Fitting a nanobody to a helix and strand of a thiamine-binding protein domain

An arginine stands out on one helix of the target, a thiamine-binding protein domain-containing protein from Bacillota. Its side chain offers a binder two kinds of surface: a hydrocarbon stem to lean against and a charged tip to pair with. The binder in this case is a nanobody, and both chains are numbered sequentially, with no antibody numbering scheme.

Target sequence: MAVLQINVTPLGTEESSISSFVSEACKIARDKGLKFEVNPMSTVIEGHQSELFDVAQKMHEMPFQMGANRVITSITIDERTDKQTDMENMVEAVTQKLD

Starting nanobody: QVQLVESGGGLVQPGGSLRLSCAASGSSSFYLARGWYRQAPGKQRELVAHIFFDGSTDYADSVKGRFTISRDNAKNTVYLQMNSLKPEDTAVYYCNEEHLERRGLSLRYYGDDSSWGQGTQVTVSS

A model of the two together, with the target as the first chain:
Amino acid sequence: MAVLQINVTPLGTEESSISSFVSEACKIARDKGLKFEVNPMSTVIEGHQSELFDVAQKMHEMPFQMGANRVITSITIDERTDKQTDMENMVEAVTQKLD
Amino acid sequence: QVQLVESGGGLVQPGGSLRLSCAASGSSSFYLARGWYRQAPGKQRELVAHIFFDGSTDYADSVKGRFTISRDNAKNTVYLQMNSLKPEDTAVYYCNEEHLERRGLSLRYYGDDSSWGQGTQVTVSS
Repeated sequence: MAVLQINVTPLGTEESSISSFVSEACKIARDKGLKFEVNPMSTVIEGHQSELFDVAQKMHEMPFQMGANRVITSITIDERTDKQTDMENMVEAVTQKLD
Repeated sequence: QVQLVESGGGLVQPGGSLRLSCAASGSSSFYLARGWYRQAPGKQRELVAHIFFDGSTDYADSVKGRFTISRDNAKNTVYLQMNSLKPEDTAVYYCNEEHLERRGLSLRYYGDDSSWGQGTQVTVSS
């Protein structure tokens, strides 16, 4: 299991299509049954490495279908083989220490 | 802790219409999707229609053109307008909400966190 952070920046689109890009990204991850979190600057997705790259590719390609002429995408993937890592455990560990 | 209450079911003749309502309470206004599933006797529960948080909709092929899902965000209610009803539409119709948790400036989907209503019976017969 891995965690992938992605930021997709479409260029040359109309203003109103940005929220549509985020909505479609959520549907792509949901359709694959993946856990995800949409943040102000990125989307974080949890899954197997191959699924994450497939989803990231679809998220990059989608804005072209919606009229973008250029897309800049940043991807960070975090994977370890010695422990299970997920978004919930990372946040929960910090939350427990804030008492 | 979302509670979903369906209403509007009943007995109707073939070709008739019904409007189902699903009122949600006990949750924030944020959700990934709300929709309707149905289960006929001896069959598995199947998707009928979804409405996503951005307002986009999705329908099962068997109901396209006959059913319309809509929402009223002020009332926290989702509607299913069912036209041109057929005997094969006879089922218990369940409202469903797939949860999307707001965490400060973030929205999180946990993959397995949804709520179901108690169901409302729709019967289409002569």

All structures and outcomes here are computed from predicted complexes, and none comes from an assay.

The arginine is the target's Arg30, which shares a helical face with Ser23, Cys26 and Lys27. A short loop leads from this helix into a strand running from Phe36 to Asn39. In the starting model, the nanobody's CDR1 and CDR2 meet the helix, while CDR3 lies along the strand and reaches back to Arg30, forming a salt bridge with it through Glu98. Each candidate is made from the running best, initially this starting design, and is judged against it.

Basically, Phe52Gly/Leu107Ile pushes predicted binding downward. In the running best, Phe52 of CDR2 rests on the target's Lys27 and Arg30, and Leu107 of CDR3 makes a backbone hydrogen bond with the target's Val38. The candidate has no reliable pose, so its contacts cannot be read. Glycine removes the ring that covers those long side chains, and isoleucine moves a branch next to the bonded backbone. Either could be responsible, and neither is kept.

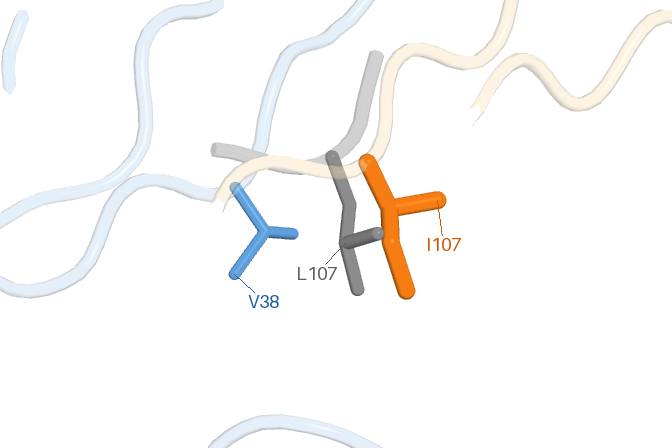
Leu107Ile near the target's Val38, with the old side chain gray, the new one orange and target residues blue. Here and below, any dashes link polar atoms that lie close in one sampled model; a bond that most other predictions lack is treated as absent in the text.

Following Asp54Glu/Tyr109Asn, modelled binding to the target is reduced. Asp54 of CDR2 ordinarily hydrogen-bonds to the target's Ser23 and forms a salt bridge with Lys27, despite the nearby negative charge of Glu24. Tyr109 of CDR3 lies against the target's Arg30 and Phe36 and bonds to the Phe36 backbone. The candidate cannot be placed with confidence. Glutamate keeps the charge but lengthens its reach, while asparagine gives up a broad aromatic face, and their effects cannot be separated.

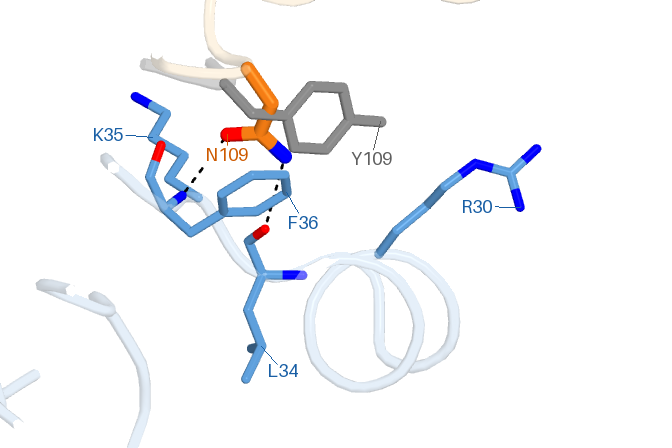
Tyr109Asn beside the target's Arg30, Leu34, Lys35 and Phe36.

In the presence of Asp54Asn/Tyr109Val, computed binding appears diminished. Again no dependable pose emerges. Asparagine is close to aspartate in shape but cannot form the salt bridge with the target's Lys27. Valine suits a strand-like backbone, yet is probably too short to span the target's Arg30 and Phe36 as tyrosine does. The pair is set aside with the blame undivided.

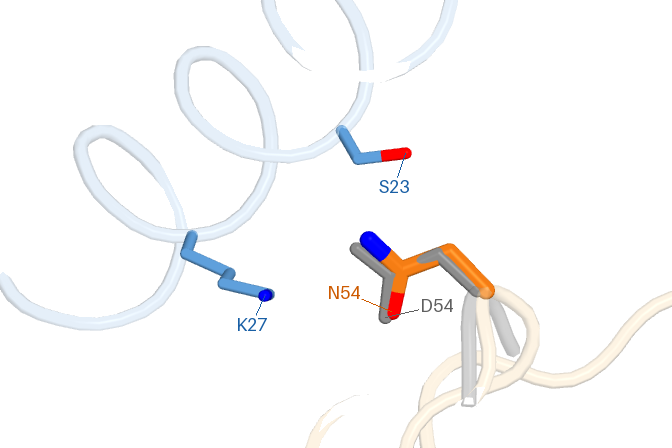
Asp54Asn, laid onto the earlier design's pose, with the target's Ser23 and Lys27.

Once Phe53His/Tyr109Gly is made, the predicted interaction with the target is undermined. Phe53 of CDR2 normally leans on the target's Ser23, and histidine offers a smaller, more polar ring there. Glycine at 109 could still make a backbone bond, but it has no side chain to pack and leaves CDR3 more flexible. With the candidate's placement uncertain, these remain possible explanations only.

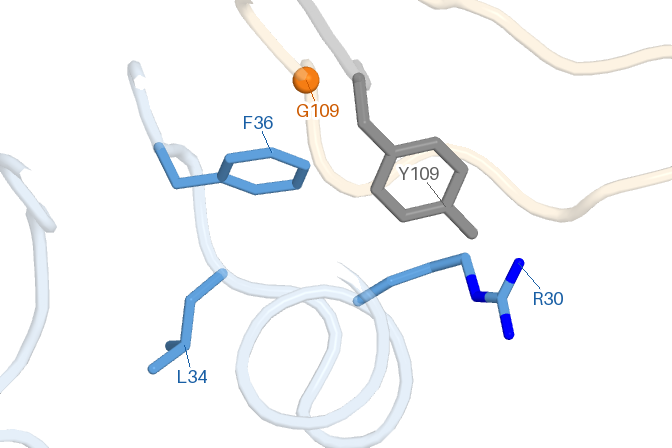
Tyr109Gly near the target's Arg30, Leu34 and Phe36.

Incorporating Leu32Asn/Tyr109Leu is expected to reduce affinity. Leu32 of CDR1 and Tyr109 both touch the target's Arg30 and Phe36, so these substitutions disturb the same patch from different loops. One makes a nonpolar contact polar, and the other trades a flat ring for a branched chain. No trustworthy pose results. The patch may depend on close nonpolar cover, though the candidate does not reveal which position matters more.

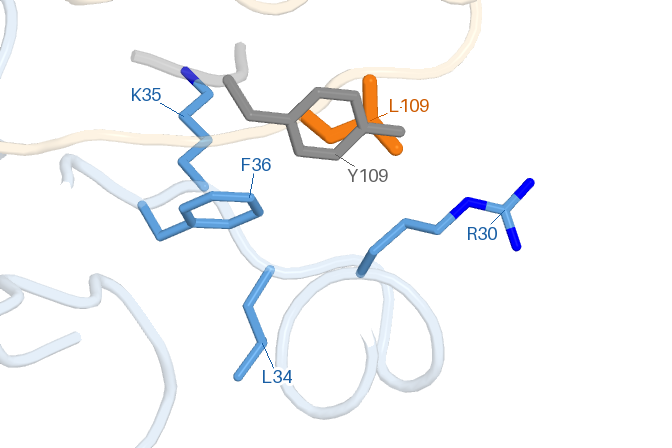
Tyr109Leu, laid onto the earlier design's pose, with the target's Arg30, Leu34, Lys35 and Phe36.

Basically, Leu32Arg sends predicted binding downward. Here a lone substitution is enough to leave the complex without a convincing pose. Where leucine lies against the target's Arg30 and Phe36, arginine would bring a positive charge to a helical face that already carries Lys27 and Arg30. Repulsion and the cost of burying a charge are both plausible causes. The nanobody keeps Leu32.

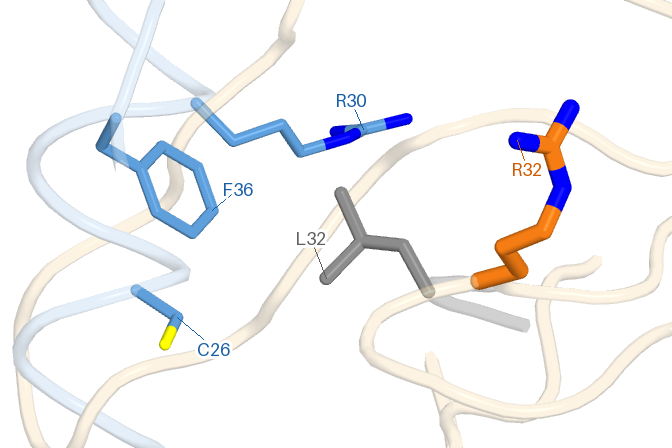
Leu32Arg, laid onto the earlier design's pose, with the target's Cys26, Arg30 and Phe36.

Following Phe52Leu/Arg108Tyr, computed binding is reduced. Arg108 of CDR3 packs along the target's Glu37 and forms a salt bridge with it, which tyrosine cannot do. Leucine at 52 stays hydrophobic but offers the target's Lys27 and Arg30 no aromatic face. The new pose is too uncertain to show which loss counts, and the starting design remains the running best.

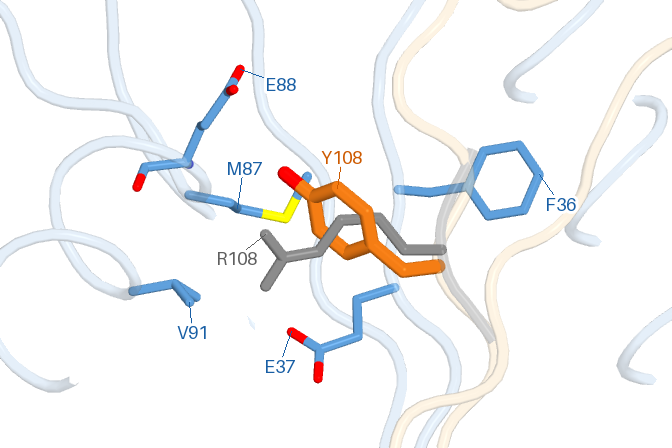
Arg108Tyr among the target's Phe36, Glu37, Met87, Glu88 and Val91.

In the presence of Leu107Tyr, predicted binding appears essentially unaffected. Tyrosine retains the backbone hydrogen bond with the target's Val38 and adds no steady packing of its own. Elsewhere, the nanobody's Leu32 reaches Cys26, Glu98 settles against Arg30 and Arg108 gains a salt bridge with Glu88, while Phe52 slips off Arg30. The position evidently has room for a ring, but these shifts bring no net advantage, and the substitution is not carried forward.

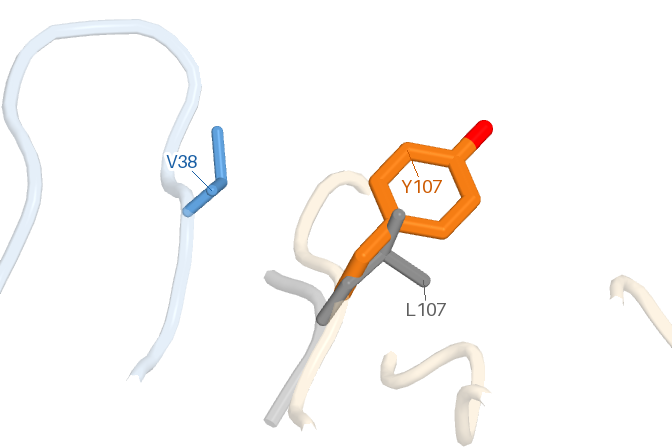
Leu107Tyr beside the target's Val38.

Once Leu32Met is made, the modelled interaction is strengthened. Leucine touches the target's Arg30 and Phe36, whereas methionine gives up Phe36 and lies along Cys26, Lys27 and Arg30. The nanobody's Arg108 also picks up a salt bridge with Glu88. A flexible, unbranched side chain seems to follow the helix more closely, and it does so without the charge that arginine brings to this position. The candidate becomes the running best.

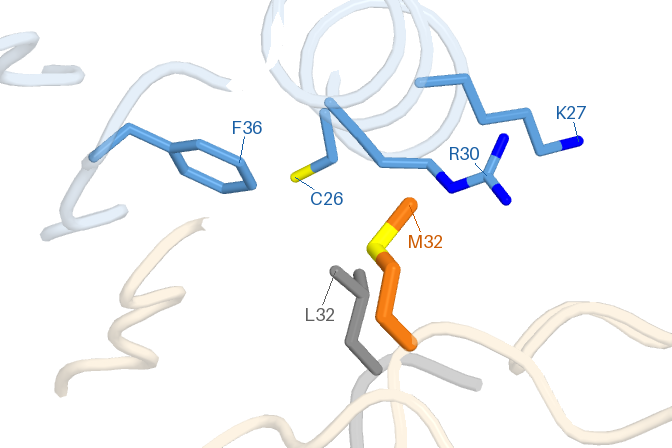
Leu32Met with the target's Cys26, Lys27, Arg30 and Phe36.

Incorporating Leu107Phe is predicted to boost affinity. The backbone bond with the target's Val38 persists, and the ring now packs against Cys26 and Val38, which leucine does not. A single residue thus touches both helix and strand. Tyrosine shows no such packing, perhaps because its hydroxyl suits this nonpolar spot poorly, although it was tried before Met32 was present. Phe107 joins Met32 in the running best.

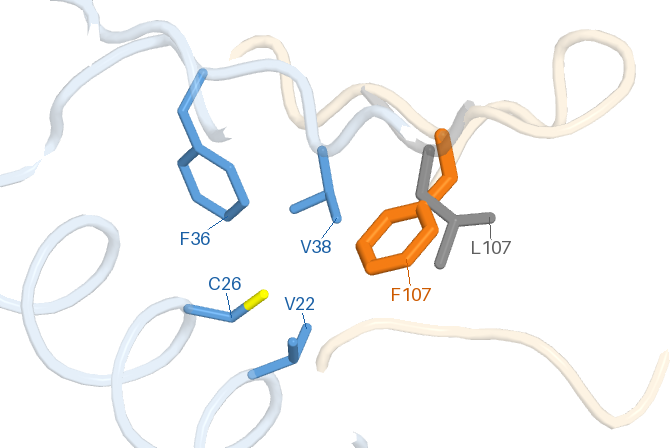
Leu107Phe among the target's Val22, Cys26, Phe36 and Val38.

Basically, Gly111Pro drives computed binding sharply downward. Gly111 of CDR3 has no lasting contact with the target, and the proline candidate has no credible pose, so lost contacts at this position do not explain the drop. Glycine permits backbone angles that proline forbids, and the loop may, in this sequence, be unable to absorb the restriction. The running best keeps its glycine.

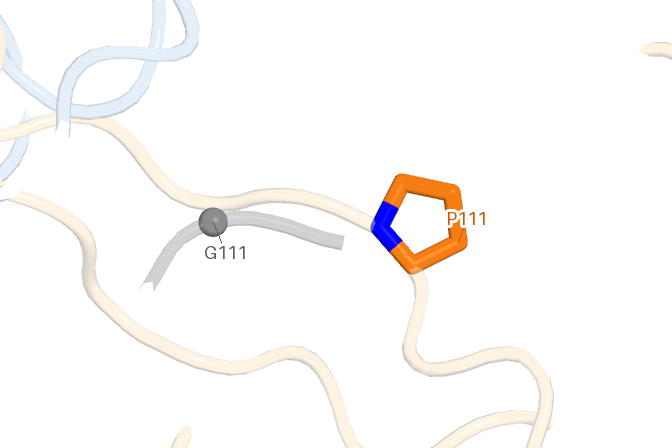
Gly111Pro, laid onto the earlier design's pose, with no target residue close enough to be drawn.

Following Arg108Phe, predicted binding is reduced. Phenylalanine still packs against the target's Glu37 and removes a positive charge from beside Lys35, but it forfeits the salt bridge with Glu37. Its CDR3 neighbours shift too: Arg103 loses its own salt bridge with Glu37, Ser106 moves its hydrogen bond from Asn39 to Glu37, and Tyr110 leaves Lys35. Arginine appears to support a polar network that packing alone cannot replace, and it stays.

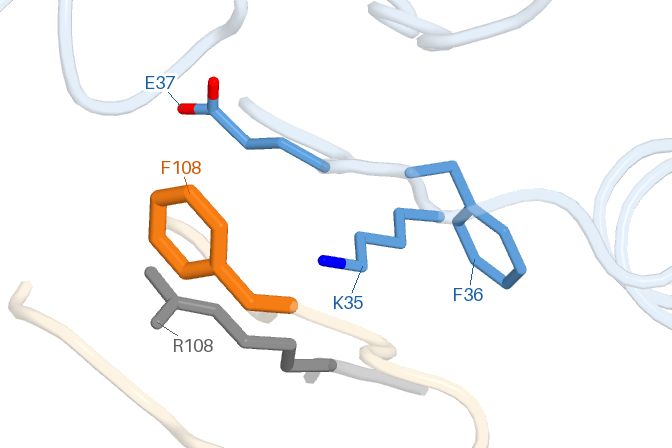
Arg108Phe with the target's Lys35, Phe36 and Glu37.

In the presence of Ser56Thr, modelled binding appears about the same. Serine and threonine each present a hydroxyl from CDR2 that hydrogen-bonds to the target's Lys27. The added methyl group finds no new partner, which fits the neutral result. Ser56 is retained.

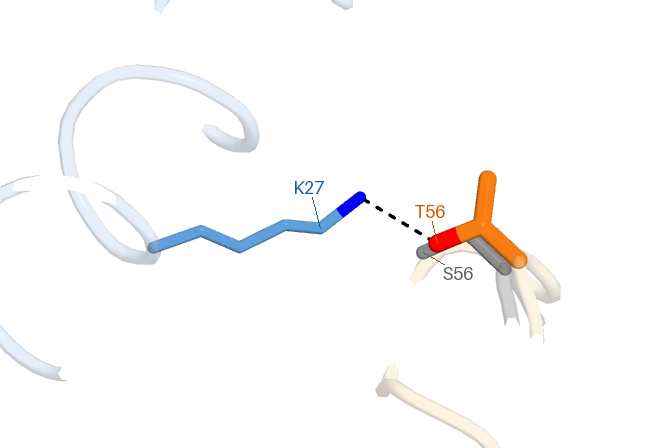
Ser56Thr beside the target's Lys27.

Once Gly111Pro/Asp113Tyr is made, the predicted interaction is strengthened. Where glycine has no steady partner, proline now lies against Gly33, Leu34 and Lys35, the target's loop between helix and strand. Position 113, also in CDR3, makes no consistent target contact as either aspartate or tyrosine. Since proline alone does so badly in the same background, the substitution at 113 evidently changes its effect, though the contacts do not show how. An influence on the shape of CDR3 is one possibility, and Asp113Tyr is not tested alone. Both substitutions enter the running best.

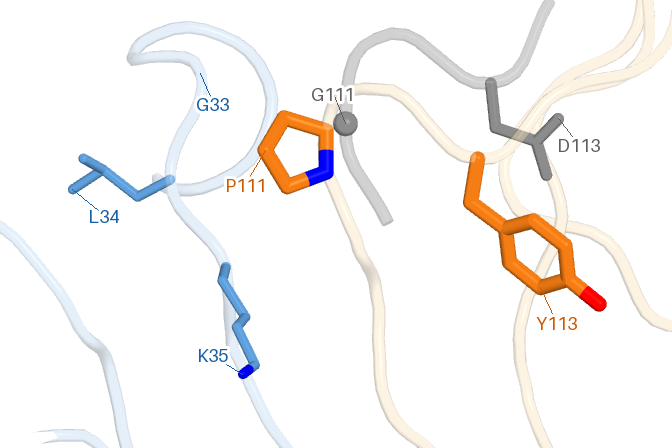
Gly111Pro/Asp113Tyr, with the target's Gly33, Leu34 and Lys35.

Incorporating Phe107Leu is expected to lower affinity. This reversion keeps the backbone bond with the target's Val38 but loses the side-chain packing on Cys26 and Val38. Phenylalanine therefore outperforms leucine both with and without Pro111 and Tyr113, which supports the inference that its ring fills space leucine leaves open. Phe107 remains.

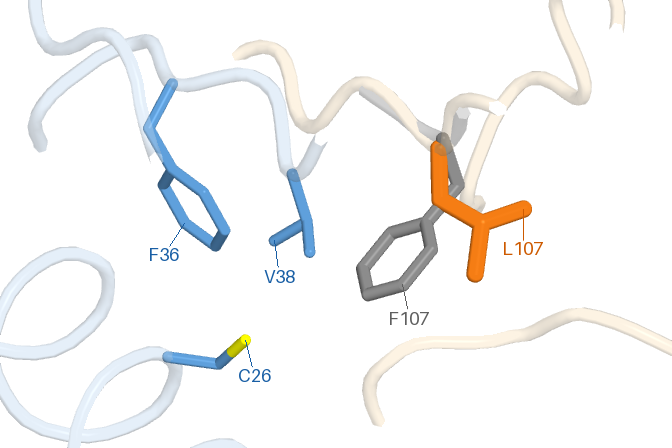
Phe107Leu with the target's Cys26, Phe36 and Val38.

Basically, Arg108Tyr/Tyr109Trp pushes predicted binding far downward. In the running best, Arg108 forms salt bridges with the target's Glu37 and Glu88 and packs against Lys35, Glu37 and Met87, while Tyr109 covers Arg30 and Phe36. The candidate yields no reliable pose. Losing the charge is a likely contributor, given the result with phenylalanine at 108, but the bulkier ring at 109 may share the responsibility. Neither substitution is adopted.

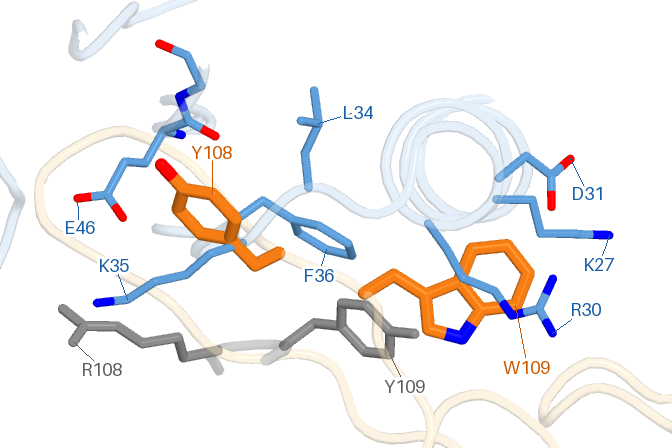
Arg108Tyr/Tyr109Trp, laid onto the earlier design's pose, with target residues including Lys27, Arg30, Lys35 and Phe36.

Following Tyr109Trp/Pro111Thr, computed binding is greatly reduced. Tryptophan preserves tyrosine's contacts with the target's Arg30 and Phe36, including the backbone bond, and extends to Gly33 and Leu34. Threonine touches only Gly33, losing proline's hold on Leu34 and Lys35. The larger ring may crowd this corner, or CDR3 may miss proline's rigidity, and the contacts alone do not account for so large a fall. The running best is unchanged.

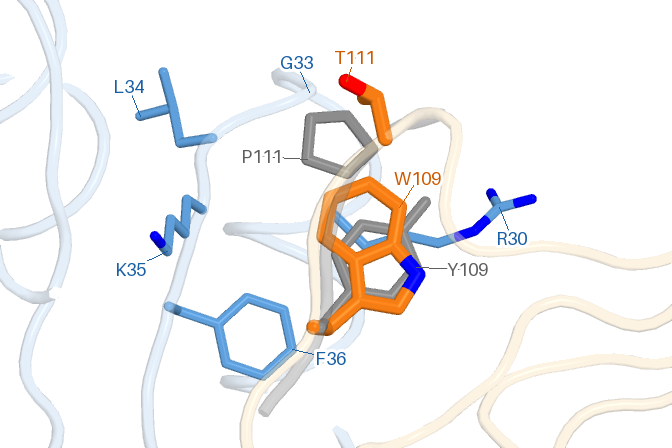
Tyr109Trp/Pro111Thr with the target's Arg30, Gly33, Leu34, Lys35 and Phe36.

The best design overall carries Leu32Met/Leu107Phe/Gly111Pro/Asp113Tyr. It is predicted to bind far better than the starting nanobody, and its interface is modelled with confidence.

Final nanobody: QVQLVESGGGLVQPGGSLRLSCAASGSSSFYMARGWYRQAPGKQRELVAHIFFDGSTDYADSVKGRFTISRDNAKNTVYLQMNSLKPEDTAVYYCNEEHLERRGLSFRYYPDYSSWGQGTQVTVSS

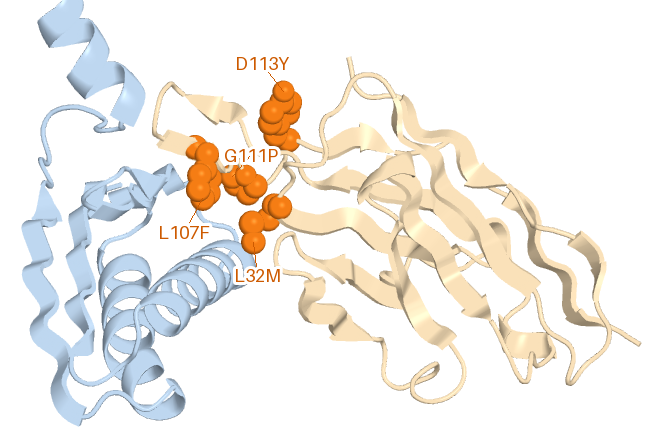
The whole final complex, with the target pale blue, the nanobody pale orange and the side chains that differ from the start as orange spheres.

Against this target, the predictions favor nonpolar cover for the helix, with polar partners for its charged tips. Nanobody position 32 does best with flexible, uncharged methionine along the target's Cys26, Lys27 and Arg30, and poorly with arginine. The final model also keeps Phe52 and Phe53 on the helix, Asp54 and a small hydroxyl residue at 56 against Lys27, and His50 and Glu98 against Arg30. Of these, only position 56 is tested alone, and it accepts serine or threonine.

Along the target's strand, the predictions favor backbone pairing from nanobody positions 107 and 109, with phenylalanine at 107 to reach Cys26 and Val38, and arginine at 108 to meet Glu37 and Glu88. Tyrosine is the safest choice at 109, since every candidate that replaces it fares worse, although each also carries another substitution. Proline at 111 fits the target's loop when accompanied by Tyr113. The changes to avoid are a positive charge at 32, an uncharged ring at 108, a return to leucine at 107, and proline at 111 while 113 is still aspartate.